The target was a Nudix hydrolase domain-containing protein from Chloroflexota.

Target sequence: MRPVCPNCGWIHFVDPKVAAAVLVVRDGRVLLVRRVNEPFRGMWTLPAGFVNGGEDPAGAAIRECMEETGLSVRVTRVYDIVSGREHPRGADFVIVYQAEILGGEMKPDDDADAVEWFDKEHLPALAFLATQKVLQSFYD

Starting minibinder sequence: GPISFERMLYIVQAVAQNVFGLDVSDEDKRKIAKKAYEIAKKLGLTDDESELLQKLAKEIVKAWLEQ

Backbone model:
């Protein structure tokens, strides 16, 4: 439902809600985090979070990766743009960045209680269709 | 090269029509395209990244429809 001004009746196009995620790959394995919050508590996803107002989306991806995994990354390119409309509190869409590790110590924190590398044959239970689509595309 | 507004407008029109089956007014089409274009520029998308540009346009059209 679009907000309508009661005095003039005009309708605003509200900015979409955006999340940013990182696809970090090493030796054919992908970096995933295990969620501590609902929905999908205990399932795995790409390191990700919402882009704050005024924040650069690549910067948000780097920040969220550091917060959740302890790893510093640099973004190399936009890998994919996928829908985030899987539940009421999700983003409208997710920007998935391919990224490379610069440093840091792998340590789960913030919204994650585990960080691990996974190969194609040993993928854990994955949260969100967005994560599933990205990983399917990557491993195909 | 860098994405132009005119190219994004074309992509938005095509996505609205072909993906969603919509006949969007010229005014609304331009509003949608402006938003998609601004985001495409922030992401550094270029005119030859057609698949990503279409995916972005699709998500902005969806956002417009859901409001």
């Amino acid at each position: 439902m679009r907000p309508v001004c009661p005095n003039c009746g005009w309708i605003h196009f509200v900015d979409p809600k955006v999340a940013a995620a990182v696809l970090v790959v090493r030796d054919g394995r992908v970096l995933l985090v295990r969620r501590v919050n609902e929905p999908f508590r205990g399932m795995w996803t790409l390191p990700a979070g919402f882009v704050n107002g005024g924040e650069d989306p690549a910067g948000a991806a780097i920040r969220e990766c550091m917060e959740e995994t302890g790893l510093s990354v640099r973004v190399t390119r936009v890998y994919d743009i996928v829908s985030g409309r899987e539940h009421p509190r999700g983003a409208d869409f997710v920007i998935v960045y391919q990224a490379e590790i610069l440093g840091g110590e792998m340590k789960p924190d913030d919204d994650a209680d585990a960080v691990e590398w996974f190969d194609k044959e040993h993928l854990p239970a994955l949260a969100f269709l967005a994560t599933q689509k990205v990983l399917q595309s990557f491993y195909d | 090269g860098p994405i132009s507004f005119e190219r994004m407008l074309y992509i938005v029109q095509a996505v609205a029509q072909n993906v969603f089956g919509l006949d969007v007014s010229d005014e609304d089409k331009r509003k949608i395209a402006k938003k998609a274009y601004e985001i495409a520029k922030k992401l550094g998308l270029t005119d030859d990244e057609s698949e990503l540009l279409q995916k972005l346009a699709k998500e902005i059209v969806k956002a417009w429809l859901e409001q």

All structures and effects on binding were predicted computationally, not measured.

## Trial 1: binder positions 31 and 59

The binder bearing valine in place of Lys31 and aspartate in place of Glu59 was predicted to engage the target far less tightly than the starting design, which remained the template (the best design so far). Lys31 had only grazed target Phe13, but Glu59 had packed against target Ser83 and Phe93, hydrogen-bonded to the Ser83 backbone and formed a salt bridge with target Arg85. The variant could not be placed reliably; the shorter aspartate may have lacked the necessary reach.

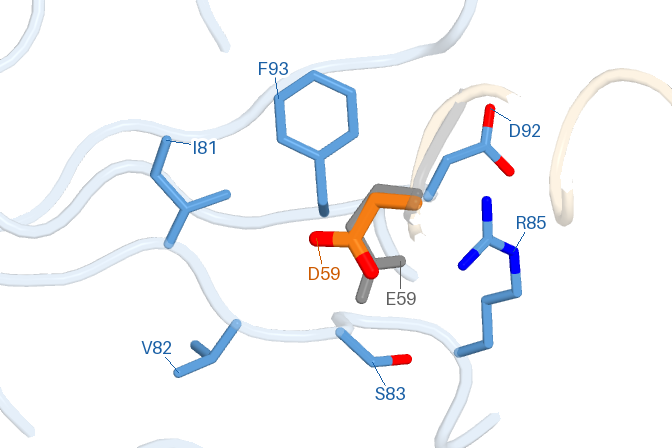
Aspartate in place of Glu59, overlaid on the template's pose near target Ser83, Arg85 and Phe93 (old side chain gray, new orange, target blue). In every panel, a dashed line is a polar contact in that particular model; the text goes by what most predictions agree on, which may be fewer bonds.

## Trial 2: binder positions 66 and 67

With aspartate in place of Glu66 and methionine in place of Gln67, predicted binding suffered. Position 66 lost its salt bridge to target Arg85, and position 67 exchanged contacts with target Phe13 and Val14 for a backbone hydrogen bond to that arginine. Binder Glu59 and Lys62 also lost contacts with it, suggesting a disturbance beyond the substituted residues.

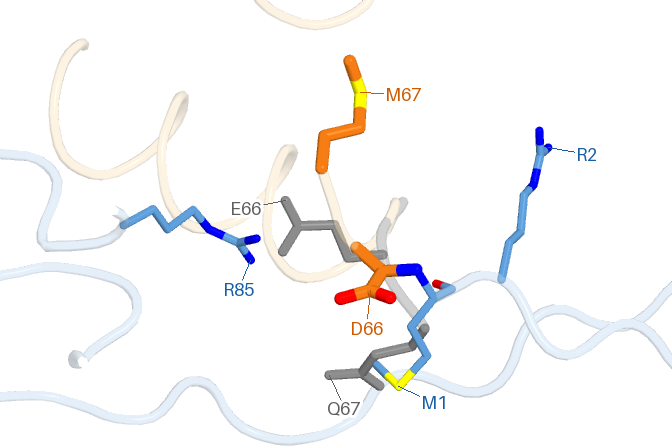
Aspartate and methionine in place of Glu66 and Gln67 near target Met1, Arg2 and Arg85, with the template overlaid on the new pose.

## Trial 3: binder positions 35 and 66

With arginine in place of Lys35 and leucine in place of Glu66, computed affinity seemed about the same, and the template was kept. Arg35 preserved the salt bridge to target Asp15, though not the packing against target Phe13 and Pro16. Leu66 still lay against target Arg85 without pairing charges, so that salt bridge appeared dispensable.

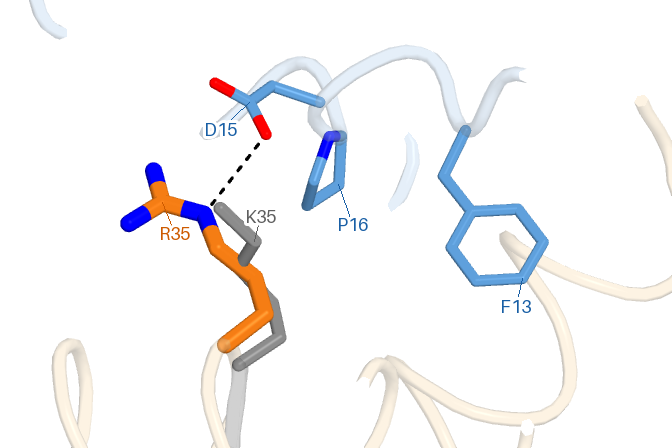
Arginine in place of Lys35, with target Phe13, Asp15 and Pro16.

## Trial 4: binder positions 32 and 59

The variant with leucine in place of both Ile32 and Glu59 was predicted to be a far weaker binder. Position 32 lost a marginal contact with target Phe13. Leu59 packed against target Ile81, Val82, Ser83 and Phe93 but made none of glutamate's polar bonds. The binder shifted, and its Lys35 parted from target Phe13 and Asp15, suggesting that Glu59 had helped set the orientation.

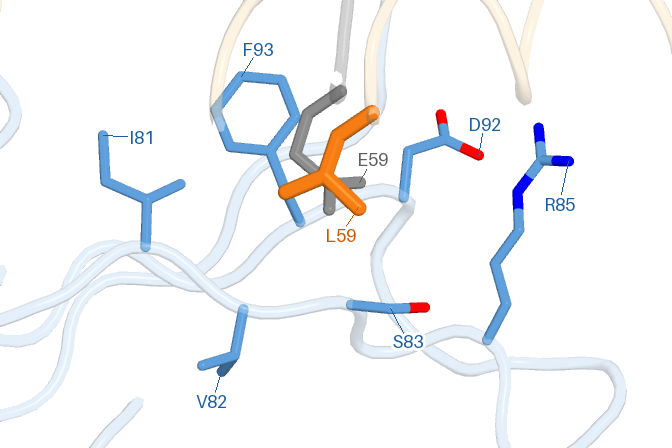
Leucine in place of Glu59, with target Ile81, Val82, Ser83, Arg85 and Phe93.

## Trial 5: binder positions 35 and 55

With glutamine in place of Lys35 and arginine in place of Lys55, the binder's modelled hold on the target was far weaker. Arg55 maintained the salt bridge to target Asp80. Neutral Gln35 reduced the salt bridge with target Asp15 to a hydrogen bond and no longer packed against target Phe13 or Pro16. The missing charge plausibly mattered, although neither substitution was tested alone.

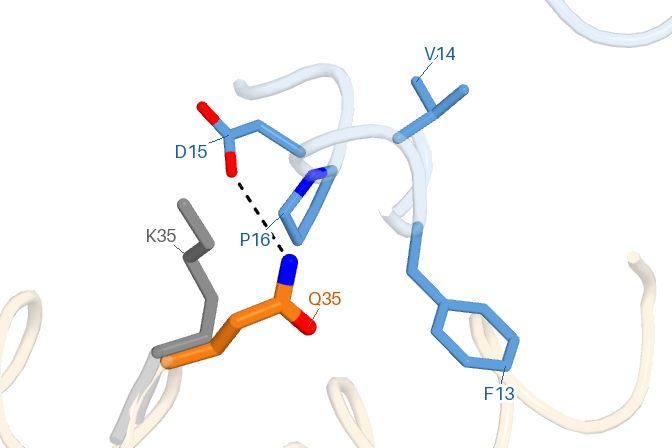
Glutamine in place of Lys35, with target Phe13, Asp15 and Pro16.

## Trial 6: binder positions 35 and 52

Predicted binding with glutamate in place of Lys35 and tyrosine in place of Leu52 worsened greatly, and no dependable arrangement of the complex emerged. Glu35 would be expected to repel target Asp15, the lysine's former partner, while tyrosine may have been too bulky for leucine's place against target Val78 and Asp80.

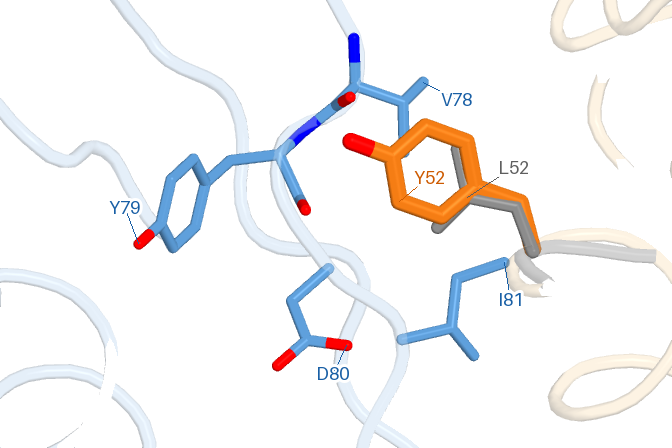
Tyrosine in place of Leu52, overlaid on the template's pose near target Val78, Asp80 and Ile81.

## Trial 7: binder positions 52 and 62

The binder bearing valine in place of Leu52 and tyrosine in place of Lys62 was predicted to engage the target less tightly than the template. The shorter Val52 met target Ile81 instead of Val78 and Asp80, possibly a poorer fit. Tyr62 still rested against target Arg85 and removed a like-charge pairing, but binder Glu66 lost its salt bridge to that arginine.

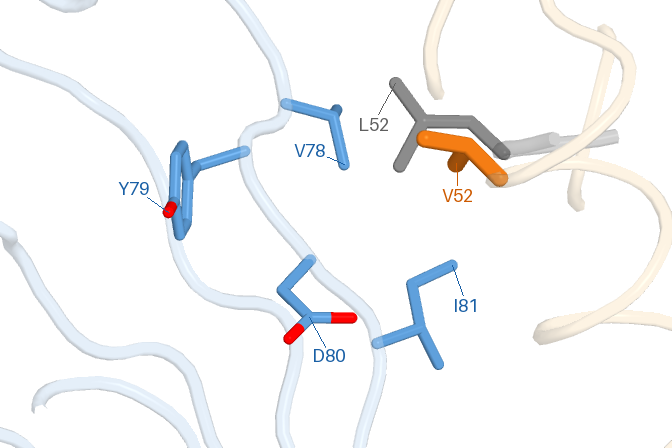
Valine in place of Leu52, with target Val78, Asp80 and Ile81.

## Trial 8: binder positions 31 and 34

With methionine in place of Lys31 and glutamine in place of Lys34, predicted binding improved. Met31 packed against target Phe13, which the lysine had only brushed; a flexible, nonpolar side chain suits an aromatic ring. Position 34 made no consistent target contact before or after, so Met31 was the likelier contributor, though its effect was not isolated. Both substitutions entered the template.

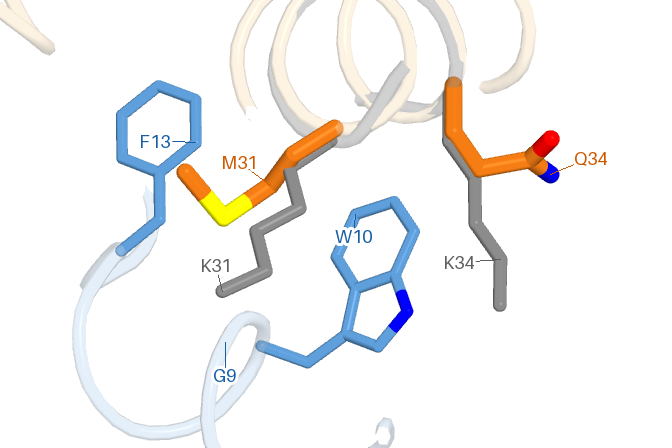
Methionine and glutamine in place of Lys31 and Lys34, with target Gly9, Trp10 and Phe13.

## Trial 9: binder positions 52 and 60

With methionine in place of Leu52 and valine in place of Ile60, computed affinity was lower than the new template's. Met52 kept the contacts with target Val78 and Asp80 and added Ile81, while Val60 still touched target Phe13 and Phe93. These contacts did not explain the decline.

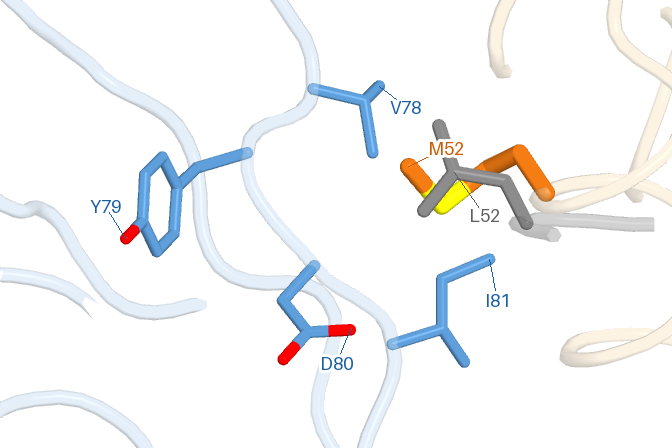
Methionine in place of Leu52, with target Val78, Asp80 and Ile81.

## Trial 10: binder positions 42 and 43

The variant with glutamate in place of both Lys42 and Leu43 was modelled as a much weaker binder. Both original residues had rested on target Pro57, and Leu43 also on target Ile95. Glu42 instead sat near the like-charged target Asp56, while Glu43 hydrogen-bonded to target Tyr97. Repulsion and the cost of bringing charge onto a largely nonpolar patch probably outweighed that bond.

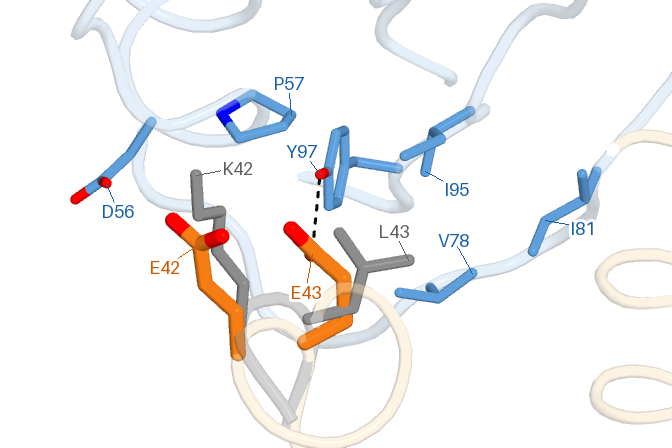
Glutamate in place of Lys42 and Leu43, with target Asp56, Pro57, Ile95 and Tyr97.

## Trial 11: binder positions 34 and 59

With histidine in place of Gln34 and leucine in place of Glu59, the binder's predicted hold was far weaker, and its placement was uncertain. Gln34 had no regular partner on the target, whereas Glu59 had hydrogen-bonded to the backbone of target Ser83. A leucine side chain cannot do so, which again implicated position 59.

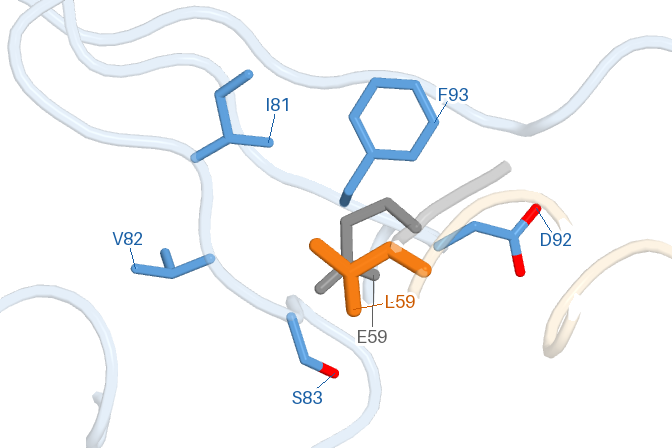
Leucine in place of Glu59, with target Ile81, Ser83 and Phe93.

## Trial 12: binder positions 31 and 35

Computed binding with glutamate in place of Met31 and threonine in place of Lys35 worsened sharply. Neither new residue stayed in contact with the target, so packing against target Phe13 and Pro16 disappeared along with the salt bridge to target Asp15. Binder Glu59 also lost its hydrogen bond to target Ser83, suggesting that the loosening had spread.

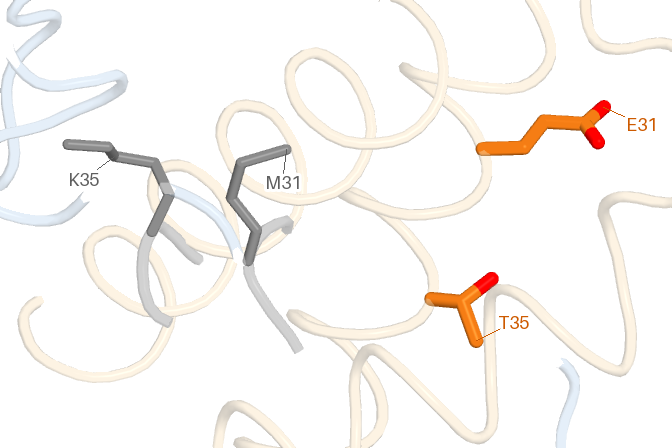
Glutamate and threonine in place of Met31 and Lys35, with the template overlaid on the new pose and no target residue near enough to draw.

## Trial 13: binder positions 43 and 63

The binder bearing alanine in place of Leu43 and histidine in place of Ala63 was predicted to engage the target more tightly than the template. Ala63 had touched only target Phe13; the larger, polar histidine also reached Asp15 and Pro16 and hydrogen-bonded to the backbone of target Val14, a bond that binder Gln67 gave up. Ala43 traded packing against target Pro57 and Ile95 for a hydrogen bond from its own backbone to target Tyr97, and binder Ile39 settled against target Pro16 and Phe93.

The small alanine may have allowed a closer approach while histidine filled unused space, but their contributions could not be separated. Both were carried forward.

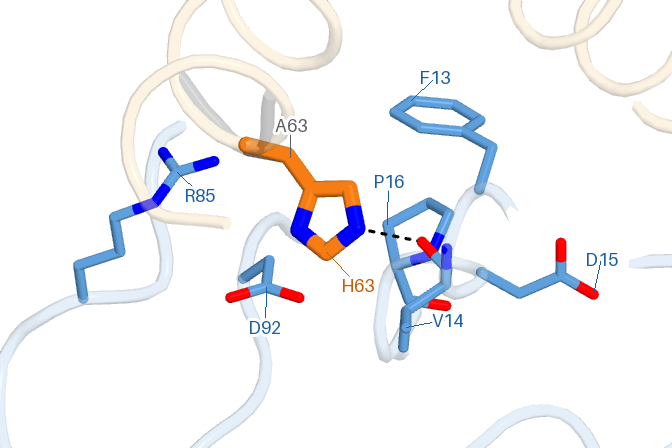
Histidine in place of Ala63, with target Phe13, Val14, Asp15 and Pro16.

## Trial 14: binder positions 43 and 60

With aspartate in place of Ala43 and leucine in place of Ile60, predicted binding suffered greatly. Asp43 touched target Val78 and hydrogen-bonded to target Tyr97, replacing alanine's backbone bond. Leu60 kept target Phe93 but exchanged Phe13 for Pro16, and binder Ile39 lost its recently gained packing. As in trial 10, an acid at position 43 may have been costly to shield from water.

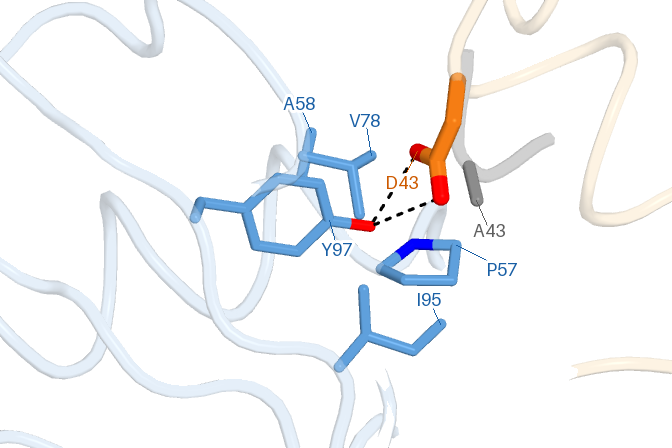
Aspartate in place of Ala43, with target Pro57, Val78, Ile95 and Tyr97.

## Trial 15: binder positions 42 and 45

With histidine in place of Lys42 and phenylalanine in place of Leu45, modelled affinity was lower than the template's. His42, like the lysine, only skimmed target Asp56 and Pro57. Phe45 retained the contact with target Val78 and extended to Ile81, so the contacts offered no clear reason for the loss.

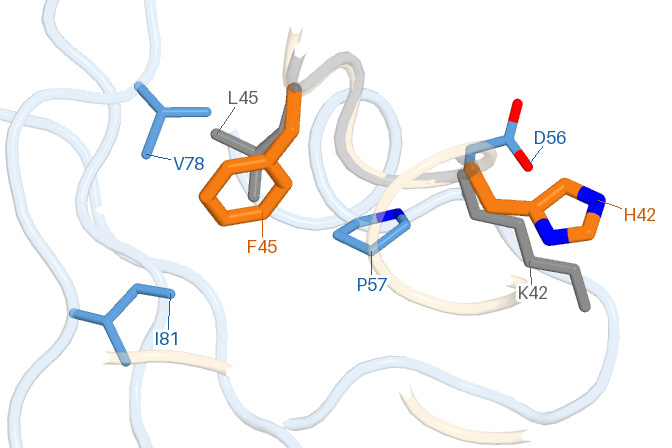
Histidine and phenylalanine in place of Lys42 and Leu45, with target Asp56, Pro57, Val78 and Ile81.

## Trial 16: binder positions 60 and 63

The variant with leucine in place of Ile60 and glutamate in place of His63 was predicted to be a far weaker binder. Leu60 kept target Phe13 and Phe93 and added Pro16. Glu63 gained a salt bridge to target Arg85, but lay near the negative target Asp92 and ceded the hydrogen bond with target Val14 to binder Gln67. Repulsion, loss of the histidine ring or the altered branching at position 60 could each have contributed.

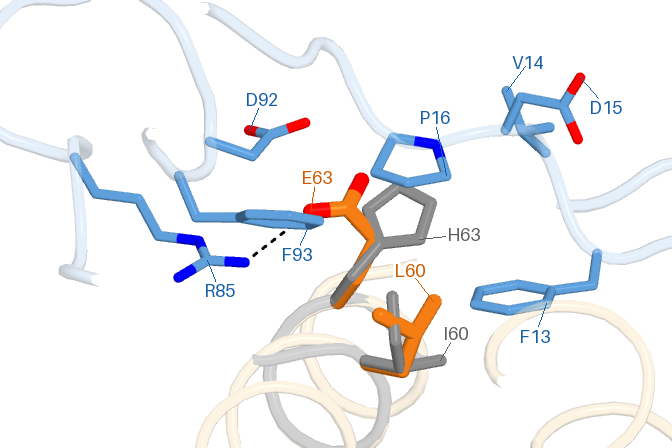
Leucine and glutamate in place of Ile60 and His63, with target Phe13, Val14, Arg85, Asp92 and Phe93.

## Trial 17: binder positions 45 and 67

With isoleucine in place of Leu45 and tryptophan in place of Gln67, the binder's computed hold was essentially unchanged. Ile45 packed against target Val78 as leucine had. Trp67 spread beyond target Val14 to Arg2, Ile11, His12 and Phe13, but binder Asp28 lost its salt bridge to target Arg2, perhaps offsetting the added packing. Neither substitution was retained.

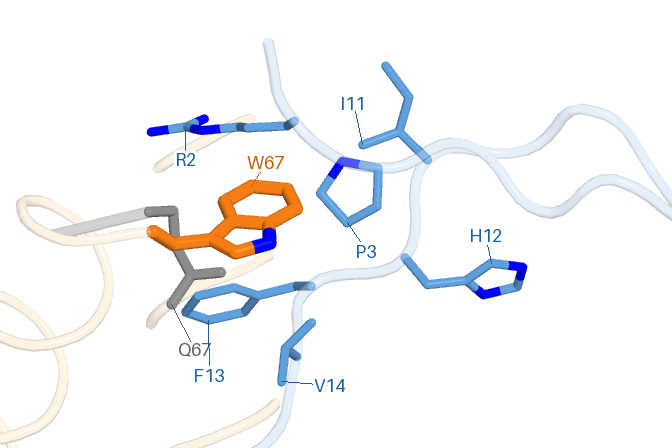
Tryptophan in place of Gln67, with target Arg2, Ile11, His12, Phe13 and Val14.

## Trial 18: binder positions 62 and 66

Predicted binding with arginine in place of Lys62 and serine in place of Glu66 held roughly steady, and the template stood. Arg62 kept a positive charge against target Arg85. Ser66 lost both the attraction to that arginine and the proximity to the acidic target Asp92, effects that may have cancelled.

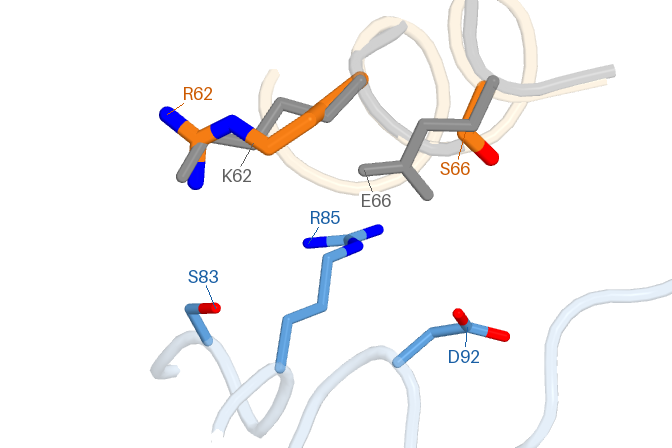
Arginine and serine in place of Lys62 and Glu66, with target Ser83, Arg85 and Asp92.

## Trial 19: binder positions 49 and 60

The binder bearing leucine in place of Glu49 and arginine in place of Ile60 was predicted to engage the target far less tightly than the template, with no well-defined binding geometry. Glu49 had scarcely reached target Val78, whereas Ile60 had lain against target Phe13 and Phe93. A long, charged side chain at that hydrophobic site was the more probable cause.

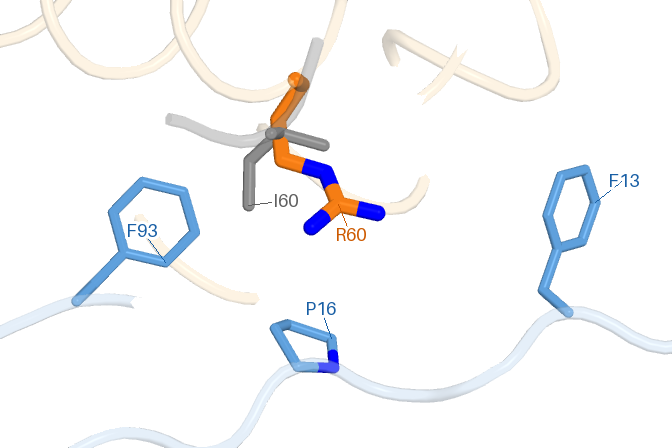
Arginine in place of Ile60, with target Phe13, Pro16 and Phe93.

## Final design and target preferences

The best design came from trial 13 and was predicted to bind far better than the starting sequence, with a confidently modelled interface. It carried methionine in place of Lys31, glutamine in place of Lys34, alanine in place of Leu43 and histidine in place of Ala63.

Final sequence: GPISFERMLYIVQAVAQNVFGLDVSDEDKRMIAQKAYEIAKKAGLTDDESELLQKLAKEIVKHWLEQ

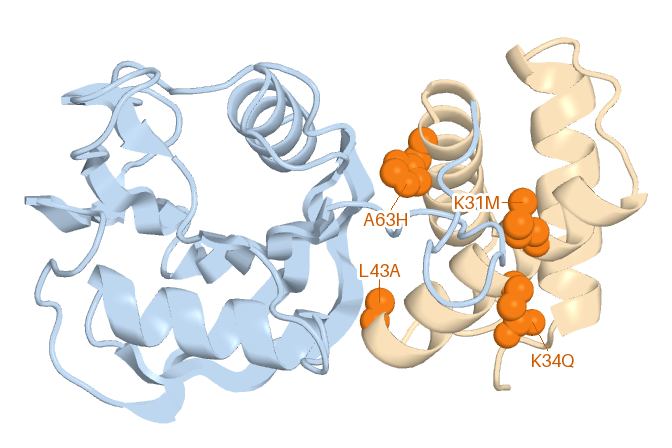
The final complex, with the target pale blue, the binder pale orange and side chains that differ from the start as orange spheres.

The predictions favored a binder whose second and third helices covered target Phe13, Pro16 and Phe93 with nonpolar side chains, here Met31, Ile39, Leu56, Ile60 and Trp64. Around these, they favored a positive residue at binder position 35 for target Asp15, glutamate at 59 for target Ser83 and Arg85, and histidine at 63 for the backbone of target Val14. Elsewhere, the best design offered a small, uncharged residue at 43 beside target Tyr97, leucines at 45 and 52 against target Val78, and a positive residue at 55 for target Asp80. Binder positions 62, 66 and 67 tolerated some changes without benefit.

Because substitutions came in pairs, these assignments remained inferences. The predictions disfavored acids at binder positions 43 and 63, loss of the positive charge at 35, and every replacement tried for Leu52, Glu59 or Ile60, even conservative ones that preserved or added contacts.